# Fitting a minibinder to a metallophosphoesterase

The surface this binder covers, on a metallophosphoesterase from an Ignavibacteria bacterium, consists mainly of helices and loops near the end of the chain. It mixes greasy side chains with charged ones. The binder is an 82-residue helical protein. All structures and changes in binding described here come from computation, not measurement.

Target sequence: MRIAIISDIHSNLEGLSKALEIIDRKTVDDIICLGDIIGYGANPNECIELIRKHCSVVLRGNHEDAIANPELTMYFTENARLAIEWTDKELSIENKNYVCTLPLTWEKYGLFFVHSSPCNPERWEYIFSSYQALTAFECFKNPICFVGHTHVPALYFNKKTKDQKLSKDVRCIINVGSVGQPRDRNPKLSLGIFDVDTWNYENIRSEYDVQTAIEKILDTDLPPQLGHRLMFGV

Starting binder: MSKEKLKELVRFFGVFSDEQKEEVREIYFELFGDNDDDDDDSDDEKAYKRKILGKRMLKIYAGGKNKSPEALKHASLFSKLL

Predicted structure:
Amino acid sequence: MRIAIISDIHSNLEGLSKALEIIDRKTVDDIICLGDIIGYGANPNECIELIRKHCSVVLRGNHEDAIANPELTMYFTENARLAIEWTDKELSIENKNYVCTLPLTWEKYGLFFVHSSPCNPERWEYIFSSYQALTAFECFKNPICFVGHTHVPALYFNKKTKDQKLSKDVRCIINVGSVGQPRDRNPKLSLGIFDVDTWNYENIRSEYDVQTAIEKILDTDLPPQLGHRLMFGV
Amino acid sequence: MSKEKLKELVRFFGVFSDEQKEEVREIYFELFGDNDDDDDDSDDEKAYKRKILGKRMLKIYAGGKNKSPEALKHASLFSKLL
């Protein structure tokens, strides 16, 4: 049983299309989206429609939550807020209704899934370090919790291990990174593949048609730096 | 930077080799860190940094091997907008 985990698509149709192509070649049994399908990018409707078609589980990120609760944009950067305002106008009524119904958390295969943190998931707290991850282990029982939100892929273990390797004896929080807006100075899309039978995780990084994604943003009223930042993975 | 300049920056960046793209990214991180247009730099500081980046990109391009008609076109257009 192999599952693909994707997150932080951010309306990047070119990134998402490439991610789905890679996943298809990997012959996975299921695809789970951790949220932030929308925001920042130029193709919110197309990304929602692909995610609905291909993923068995789709979670709510803070950008979907902001469509349902626009007041939350007061906590966003200016460019993120402007992106949500643009996205709200761009979304079809059907797609807007869909993203407003997404669940915050999910359990499947004995694993836990959430966009930001298993602790108070509606507060959208970031997990950027092993120190921050330590308190998060108190908020789920499963051997692995998959997260996104930071756009930075990482593995955090609940105790020190020399091998830094997954095993059923050590609990882990796994950040799969971002398909559509990497922020680790690596502009390649990021996705995760987990094998439930072998207990093996692979973070996959791949080039995609980033030029087209940027040009689409520049052809909209979105803040133009949301386009050019994709060149740099920031 | 105007939308016109950004479009030509994207197209010019596209003619670079993977090695050249990495060189451009390193200059970007030196100038802007992890957060470019949302940080505390003034508009004048941001404009200055963007101009430095553009000049460095032209220098990197000049030292490279891709001199196809398409690459030369984008280098020329970007230089005029810079």

The binder's first helix lies along target residues Gln211, Ile214, Leu218 and Met231, its second meets Pro187 and Phe232, and an acidic loop follows. Below, Asn79 and all residues numbered above 180 belong to the target, and the rest to the binder. Each variant is compared with the baseline, the best design so far.

## 1. Positions 6, 29 and 34

Do tyrosine in place of Leu6, leucine in place of Phe29 and leucine in place of Asp34 make a better or a worse binder? A far worse one, by prediction.

In the baseline, Leu6 rests against Leu218, Pro224 and His228, Phe29 against Arg185, Phe232 and Val234, and Asp34 forms a salt bridge with Arg185. Leucine cannot supply that charge, but the variant cannot be placed reliably, so blame stays unassigned.

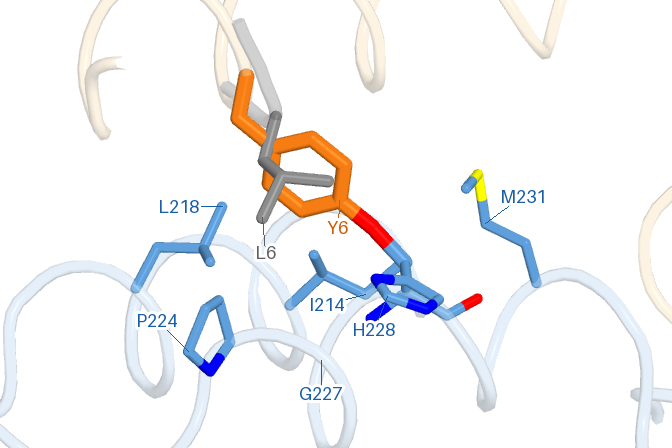
Tyrosine replaces Leu6 near Leu218, Pro224 and His228, with the old side chain gray, the new one orange and target residues blue. Here and below, any dashes link polar atoms that lie close in one sampled model; only those that persist from model to model count as bonds in the text.

## 2. Positions 7, 28 and 78

With arginine in place of Lys7, phenylalanine in place of Tyr28 and leucine in place of Phe78, does the variant bind more tightly? No, it is predicted to bind less tightly.

Arg7 preserves the salt bridge to Asp219 and adds a hydrogen bond to Leu218's backbone. Phe28 touches Val234 as well as Phe232, and position 78 makes no lasting contact. Losses elsewhere may outweigh these gains: Leu9 leaves Met231, Val10 leaves Gln211, and Asp38 loses its hydrogen bond to Asn79.

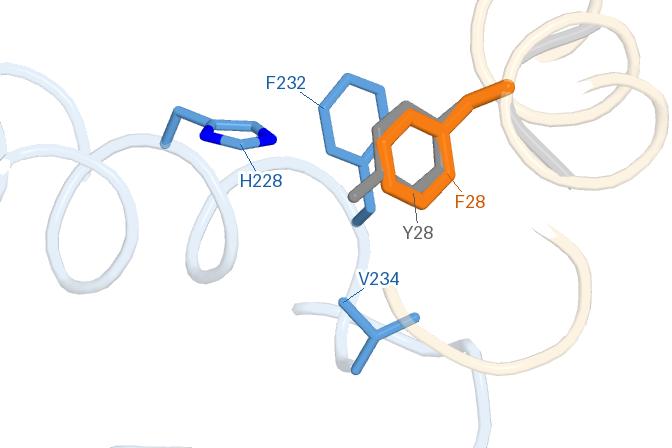
Phenylalanine replaces Tyr28 near His228, Phe232 and Val234.

## 3. Positions 6, 13 and 29

What happens with phenylalanine in place of Leu6, histidine in place of Phe13 and leucine in place of Phe29? Predicted binding deteriorates sharply.

No dependable arrangement emerges. All three original residues make nonpolar contacts, Phe13 with Met231, so changing their shape or polarity together may spoil the fit.

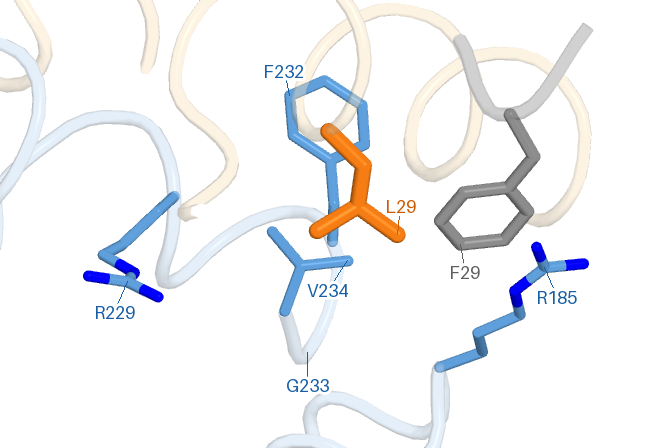
Leucine replaces Phe29 near Arg185, Phe232 and Val234, with the variant overlaid on the baseline's pose.

## 4. Positions 28, 39 and 50

Is a variant with tryptophan in place of Tyr28, serine in place of Asp39 and tryptophan in place of Arg50 an improvement or a regression? A predicted improvement, and it becomes the baseline.

Trp28 keeps the contact with Phe232, while Trp50, on the third helix, reaches His228, which Arg50 did not hold. Broad rings plausibly cover this patch better. Position 39 stays uninvolved, and Asp37 takes over Asp38's hydrogen bond to Asn79.

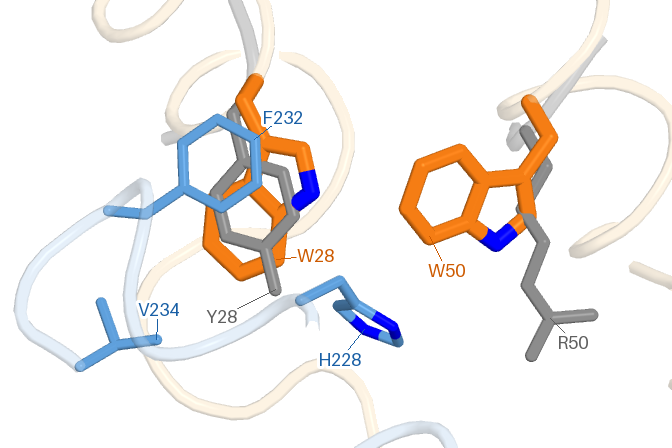
Tryptophans replace Tyr28 and Arg50 near His228, Phe232 and Val234.

## 5. Positions 6, 10 and 11

Do threonine in place of Leu6, tryptophan in place of Val10 and serine in place of Arg11 give a stronger binder? No, a much weaker one is predicted.

The variant finds no convincing position. Val10 normally nestles among Gln211, Ile214 and Met231, where tryptophan may not fit. Threonine offers less greasy surface than Leu6, and serine cannot reproduce Arg11's salt bridge to Glu215.

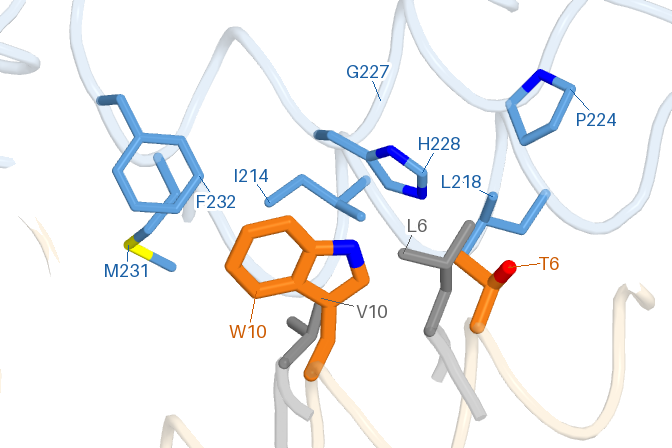
Tryptophan replaces Val10 and threonine replaces Leu6 near Ile214, Leu218 and Met231.

## 6. Positions 10, 18 and 34

Would glutamine in place of Val10, arginine in place of Asp18 and phenylalanine in place of Asp34 be worth keeping? No, computed binding declines steeply.

Arginine could relieve the repulsion between Asp18 and Glu207, but the modelled complex is too uncertain to tell. Putting a polar group at Val10's greasy site and removing Arg185's acidic partner are both plausible costs.

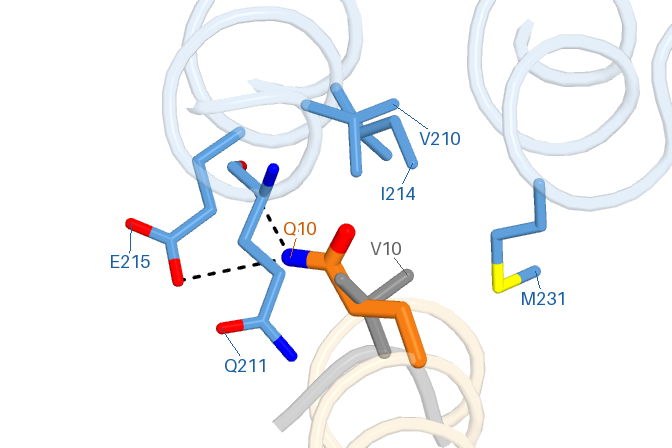
Glutamine replaces Val10 near Gln211, Ile214 and Met231.

## 7. Positions 7, 9 and 27

Is the binder better or worse with arginine in place of Lys7, tyrosine in place of Leu9 and threonine in place of Ile27? Better, by prediction, and all three mutations carry forward.

Like lysine, Arg7 lies against Leu218 and pairs with Asp219. Tyr9 gives up leucine's contact with Met231, and position 27 has no lasting contact either way. The contacts do not explain the gain, and Arg7 also appeared in the weaker-predicted variant 2.

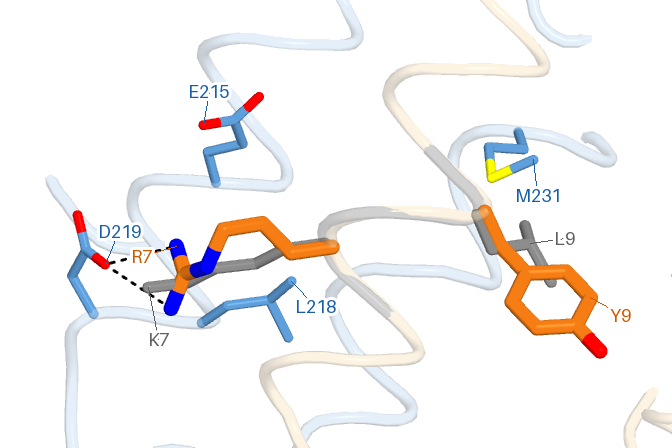
Arginine replaces Lys7 and tyrosine replaces Leu9 near Leu218, Asp219 and Met231.

## 8. Positions 10, 13 and 34

Do alanine in place of Val10, leucine in place of Phe13 and glutamate in place of Asp34 tighten binding? No, the modelled grip is far looser.

Ala10 retains Ile214 but loses Gln211 and Met231. Leu13 still meets Met231, while Glu34 only grazes Arg185, without the salt bridge. Even conservative mutations can apparently fail where side-chain length matters.

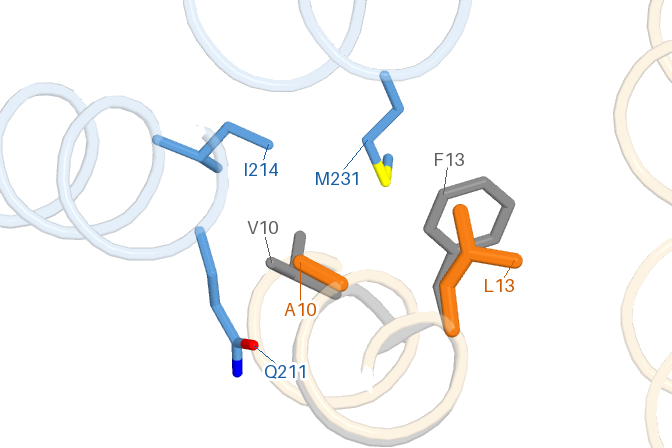
Alanine replaces Val10 and leucine replaces Phe13 near Gln211, Ile214 and Met231.

## 9. Positions 15, 36 and 78

How does binding respond to threonine in place of Val15, glutamate in place of Asp36 and leucine in place of Phe78? It is predicted to improve, making this the new baseline.

Asp36 only brushes His228 in the previous baseline, whereas the longer Glu36 hydrogen-bonds to it. Positions 15 and 78 make no lasting contact, so that extra reach is the likeliest explanation, though it is not tested alone.

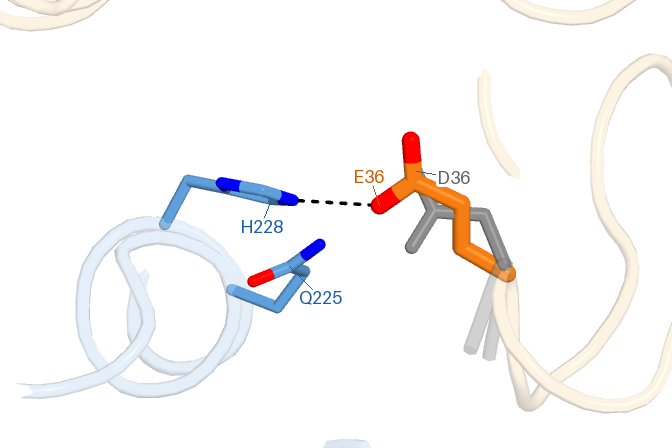
Glutamate replaces Asp36 near Gln225 and His228.

## 10. Positions 12, 43 and 63

Are leucine in place of Phe12, glutamate in place of Asp43 and alanine in place of Gly63 a step forward or back? Neither; predicted binding is on par, and the baseline stays.

None of these positions engages the target steadily, before or after. Lys3 settles against Leu218, with no evident benefit.

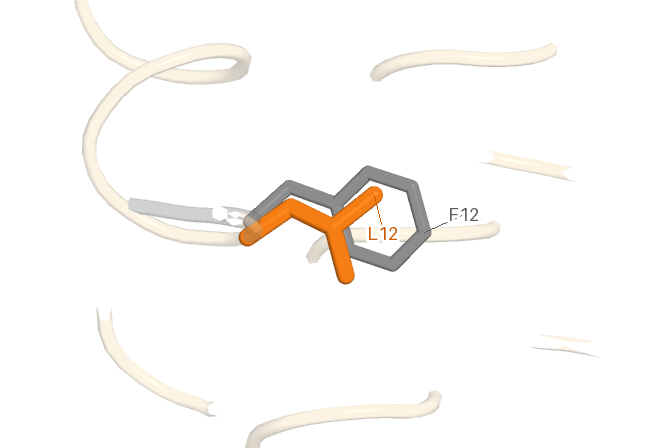
Leucine replaces Phe12, with no target residue close enough to draw.

## 11. Positions 14, 43 and 72

Is the binder stronger with alanine in place of Gly14, glutamate in place of Asp43 and isoleucine in place of Leu72? No, it is computed to be about equivalent and is not adopted.

Alanine skims Gln211 just as glycine does, and the other two positions stay uninvolved. Lys3 again meets Leu218, and Trp28 trades a contact with His228 for one with Val234.

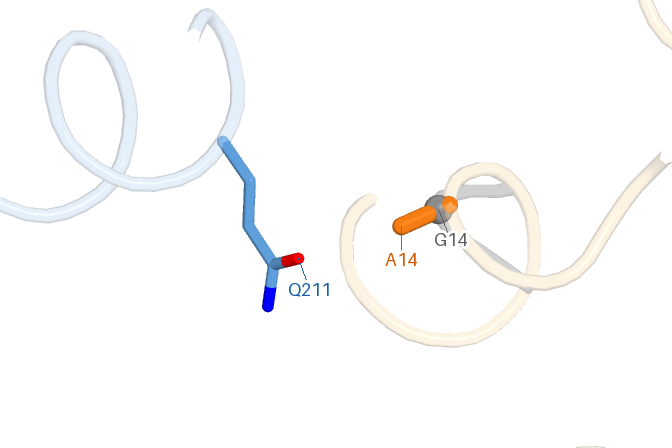
Alanine replaces Gly14 near Gln211.

## 12. Positions 14, 22 and 75

Are alanine in place of Gly14, lysine in place of Glu22 and methionine in place of Ala75 worth adopting? Not especially; expected binding barely changes, so the baseline stands.

This time Ala14's methyl group does rest on Gln211, and Trp28 makes the same trade. Positions 22 and 75 form no lasting contacts. A small added contact at the rim seems to count for little.

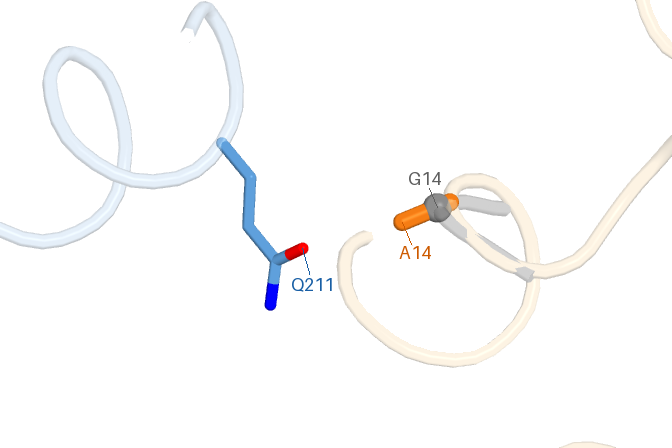
Alanine replaces Gly14 beside Gln211.

## 13. Positions 13, 25 and 36

Do tyrosine in place of Phe13, tryptophan in place of Arg25 and serine in place of Glu36 make a better or a worse binder? The prediction is a much worse one.

Tyr13 keeps Met231. Trp25 keeps Pro187 and Phe232 and adds a hydrogen bond to Met231's backbone. Ser36, however, loses the bond to His228, and Asp37 swings from Asn79 to Gln225 and Arg229. The rearranged loop may contribute, but the contacts hardly account for so large a drop.

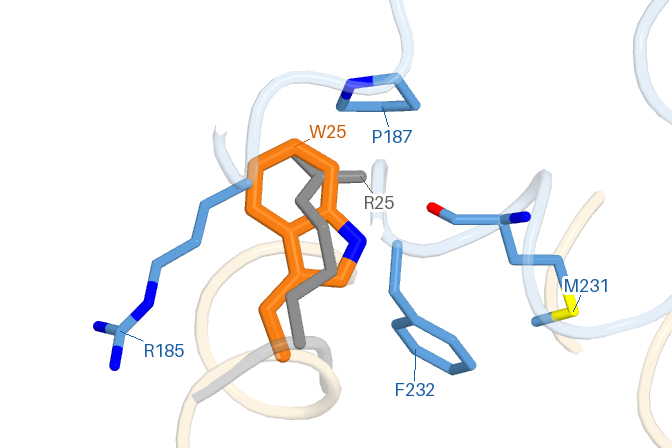
Tryptophan replaces Arg25 near Pro187, Met231 and Phe232.

## 14. Positions 7, 13 and 36

With glutamine in place of Arg7, tyrosine in place of Phe13 and alanine in place of Glu36, is binding tighter? No, it is modelled as less tight.

Gln7 stays against Leu218 but reduces the Asp219 salt bridge to a hydrogen bond. Ala36 touches Arg229 instead of bonding to His228, and Tyr13 retains Met231. Neighboring contacts on the first helix also shift. Losing the two charged partners is a plausible cause.

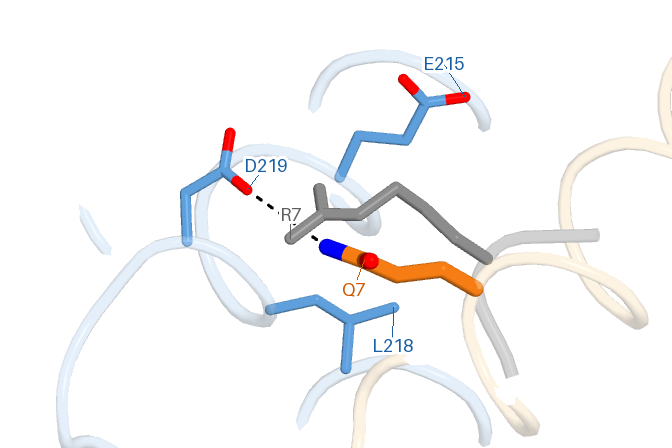
Glutamine replaces Arg7 near Glu215, Leu218 and Asp219.

## 15. Positions 7, 24 and 25

What follows from lysine in place of Arg7, isoleucine in place of Val24 and lysine in place of Arg25? Binding is predicted to deteriorate.

Lys7 preserves arginine's contacts, while Ile24 loses valine's faint touch on Phe232. Lys25 keeps Phe232 and bonds to Arg185's backbone but leaves Pro187, and Leu6 leaves His228. Arginine's flat tip may suit the Pro187 surface better than lysine's narrow one.

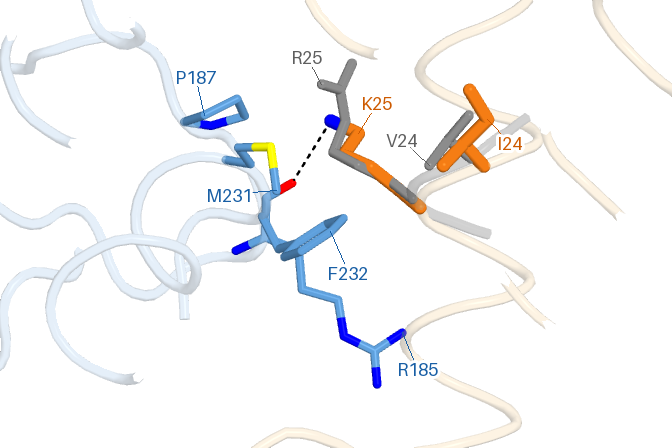
Lysine replaces Arg25 and isoleucine replaces Val24 near Arg185, Pro187 and Phe232.

## 16. Positions 25, 28 and 34

Do asparagine in place of Arg25, isoleucine in place of Trp28 and histidine in place of Asp34 mark an improvement or a regression? A large predicted regression.

The short Asn25 scarcely reaches Pro187 and Phe232. Ile28 keeps Phe232 but loses His228, and His34 abandons Arg185. Phe29 also slips off Phe232 and Val234, and Glu36 loses its hydrogen bond, suggesting that this whole side loosens.

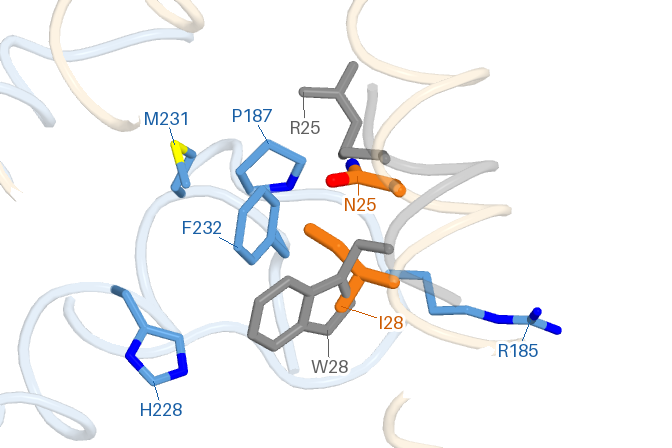
Asparagine replaces Arg25 and isoleucine replaces Trp28 near Pro187, His228 and Phe232.

## What the target wants

The best design is variant 9, which also carries the mutations of variants 4 and 7. It is predicted to bind far better than the start, with a confidently modelled interface.

Final binder: MSKEKLREYVRFFGTFSDEQKEEVRETWFELFGDNEDDSDDSDDEKAYKWKILGKRMLKIYAGGKNKSPEALKHASLLSKLL

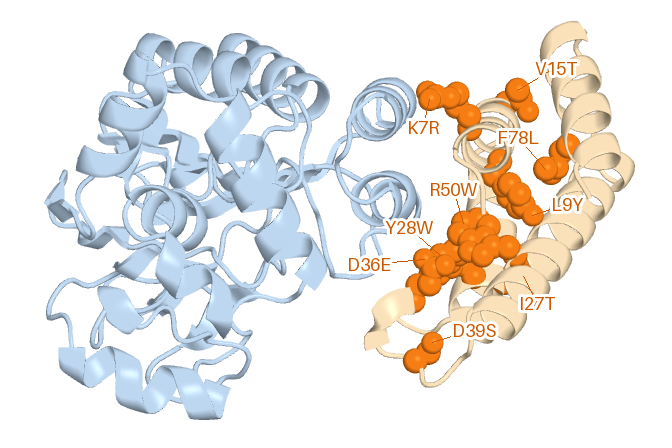
The whole final complex, with the target pale blue, the binder pale orange and side chains that differ from the start as orange spheres.

The predictions favor a close nonpolar fit along the first helix: Leu6 on Leu218 and His228, Val10 between Ile214 and Met231, and Phe13 on Met231. Around Phe232 and His228 they favor broad side chains, namely Arg25, Trp28, Phe29 and Trp50.

They also favor charged partners of suitable length: Arg7 for Asp219, Arg11 for Glu215, the short Asp34 for Arg185 and the longer Glu36 for His228.

The changes to avoid are resizing positions 6 and 10, replacing Arg25, Phe29 or Asp34, and stripping the acid from position 36. Every variant that does so has weaker predicted binding, although mutations always come in groups, so each individual preference remains an inference.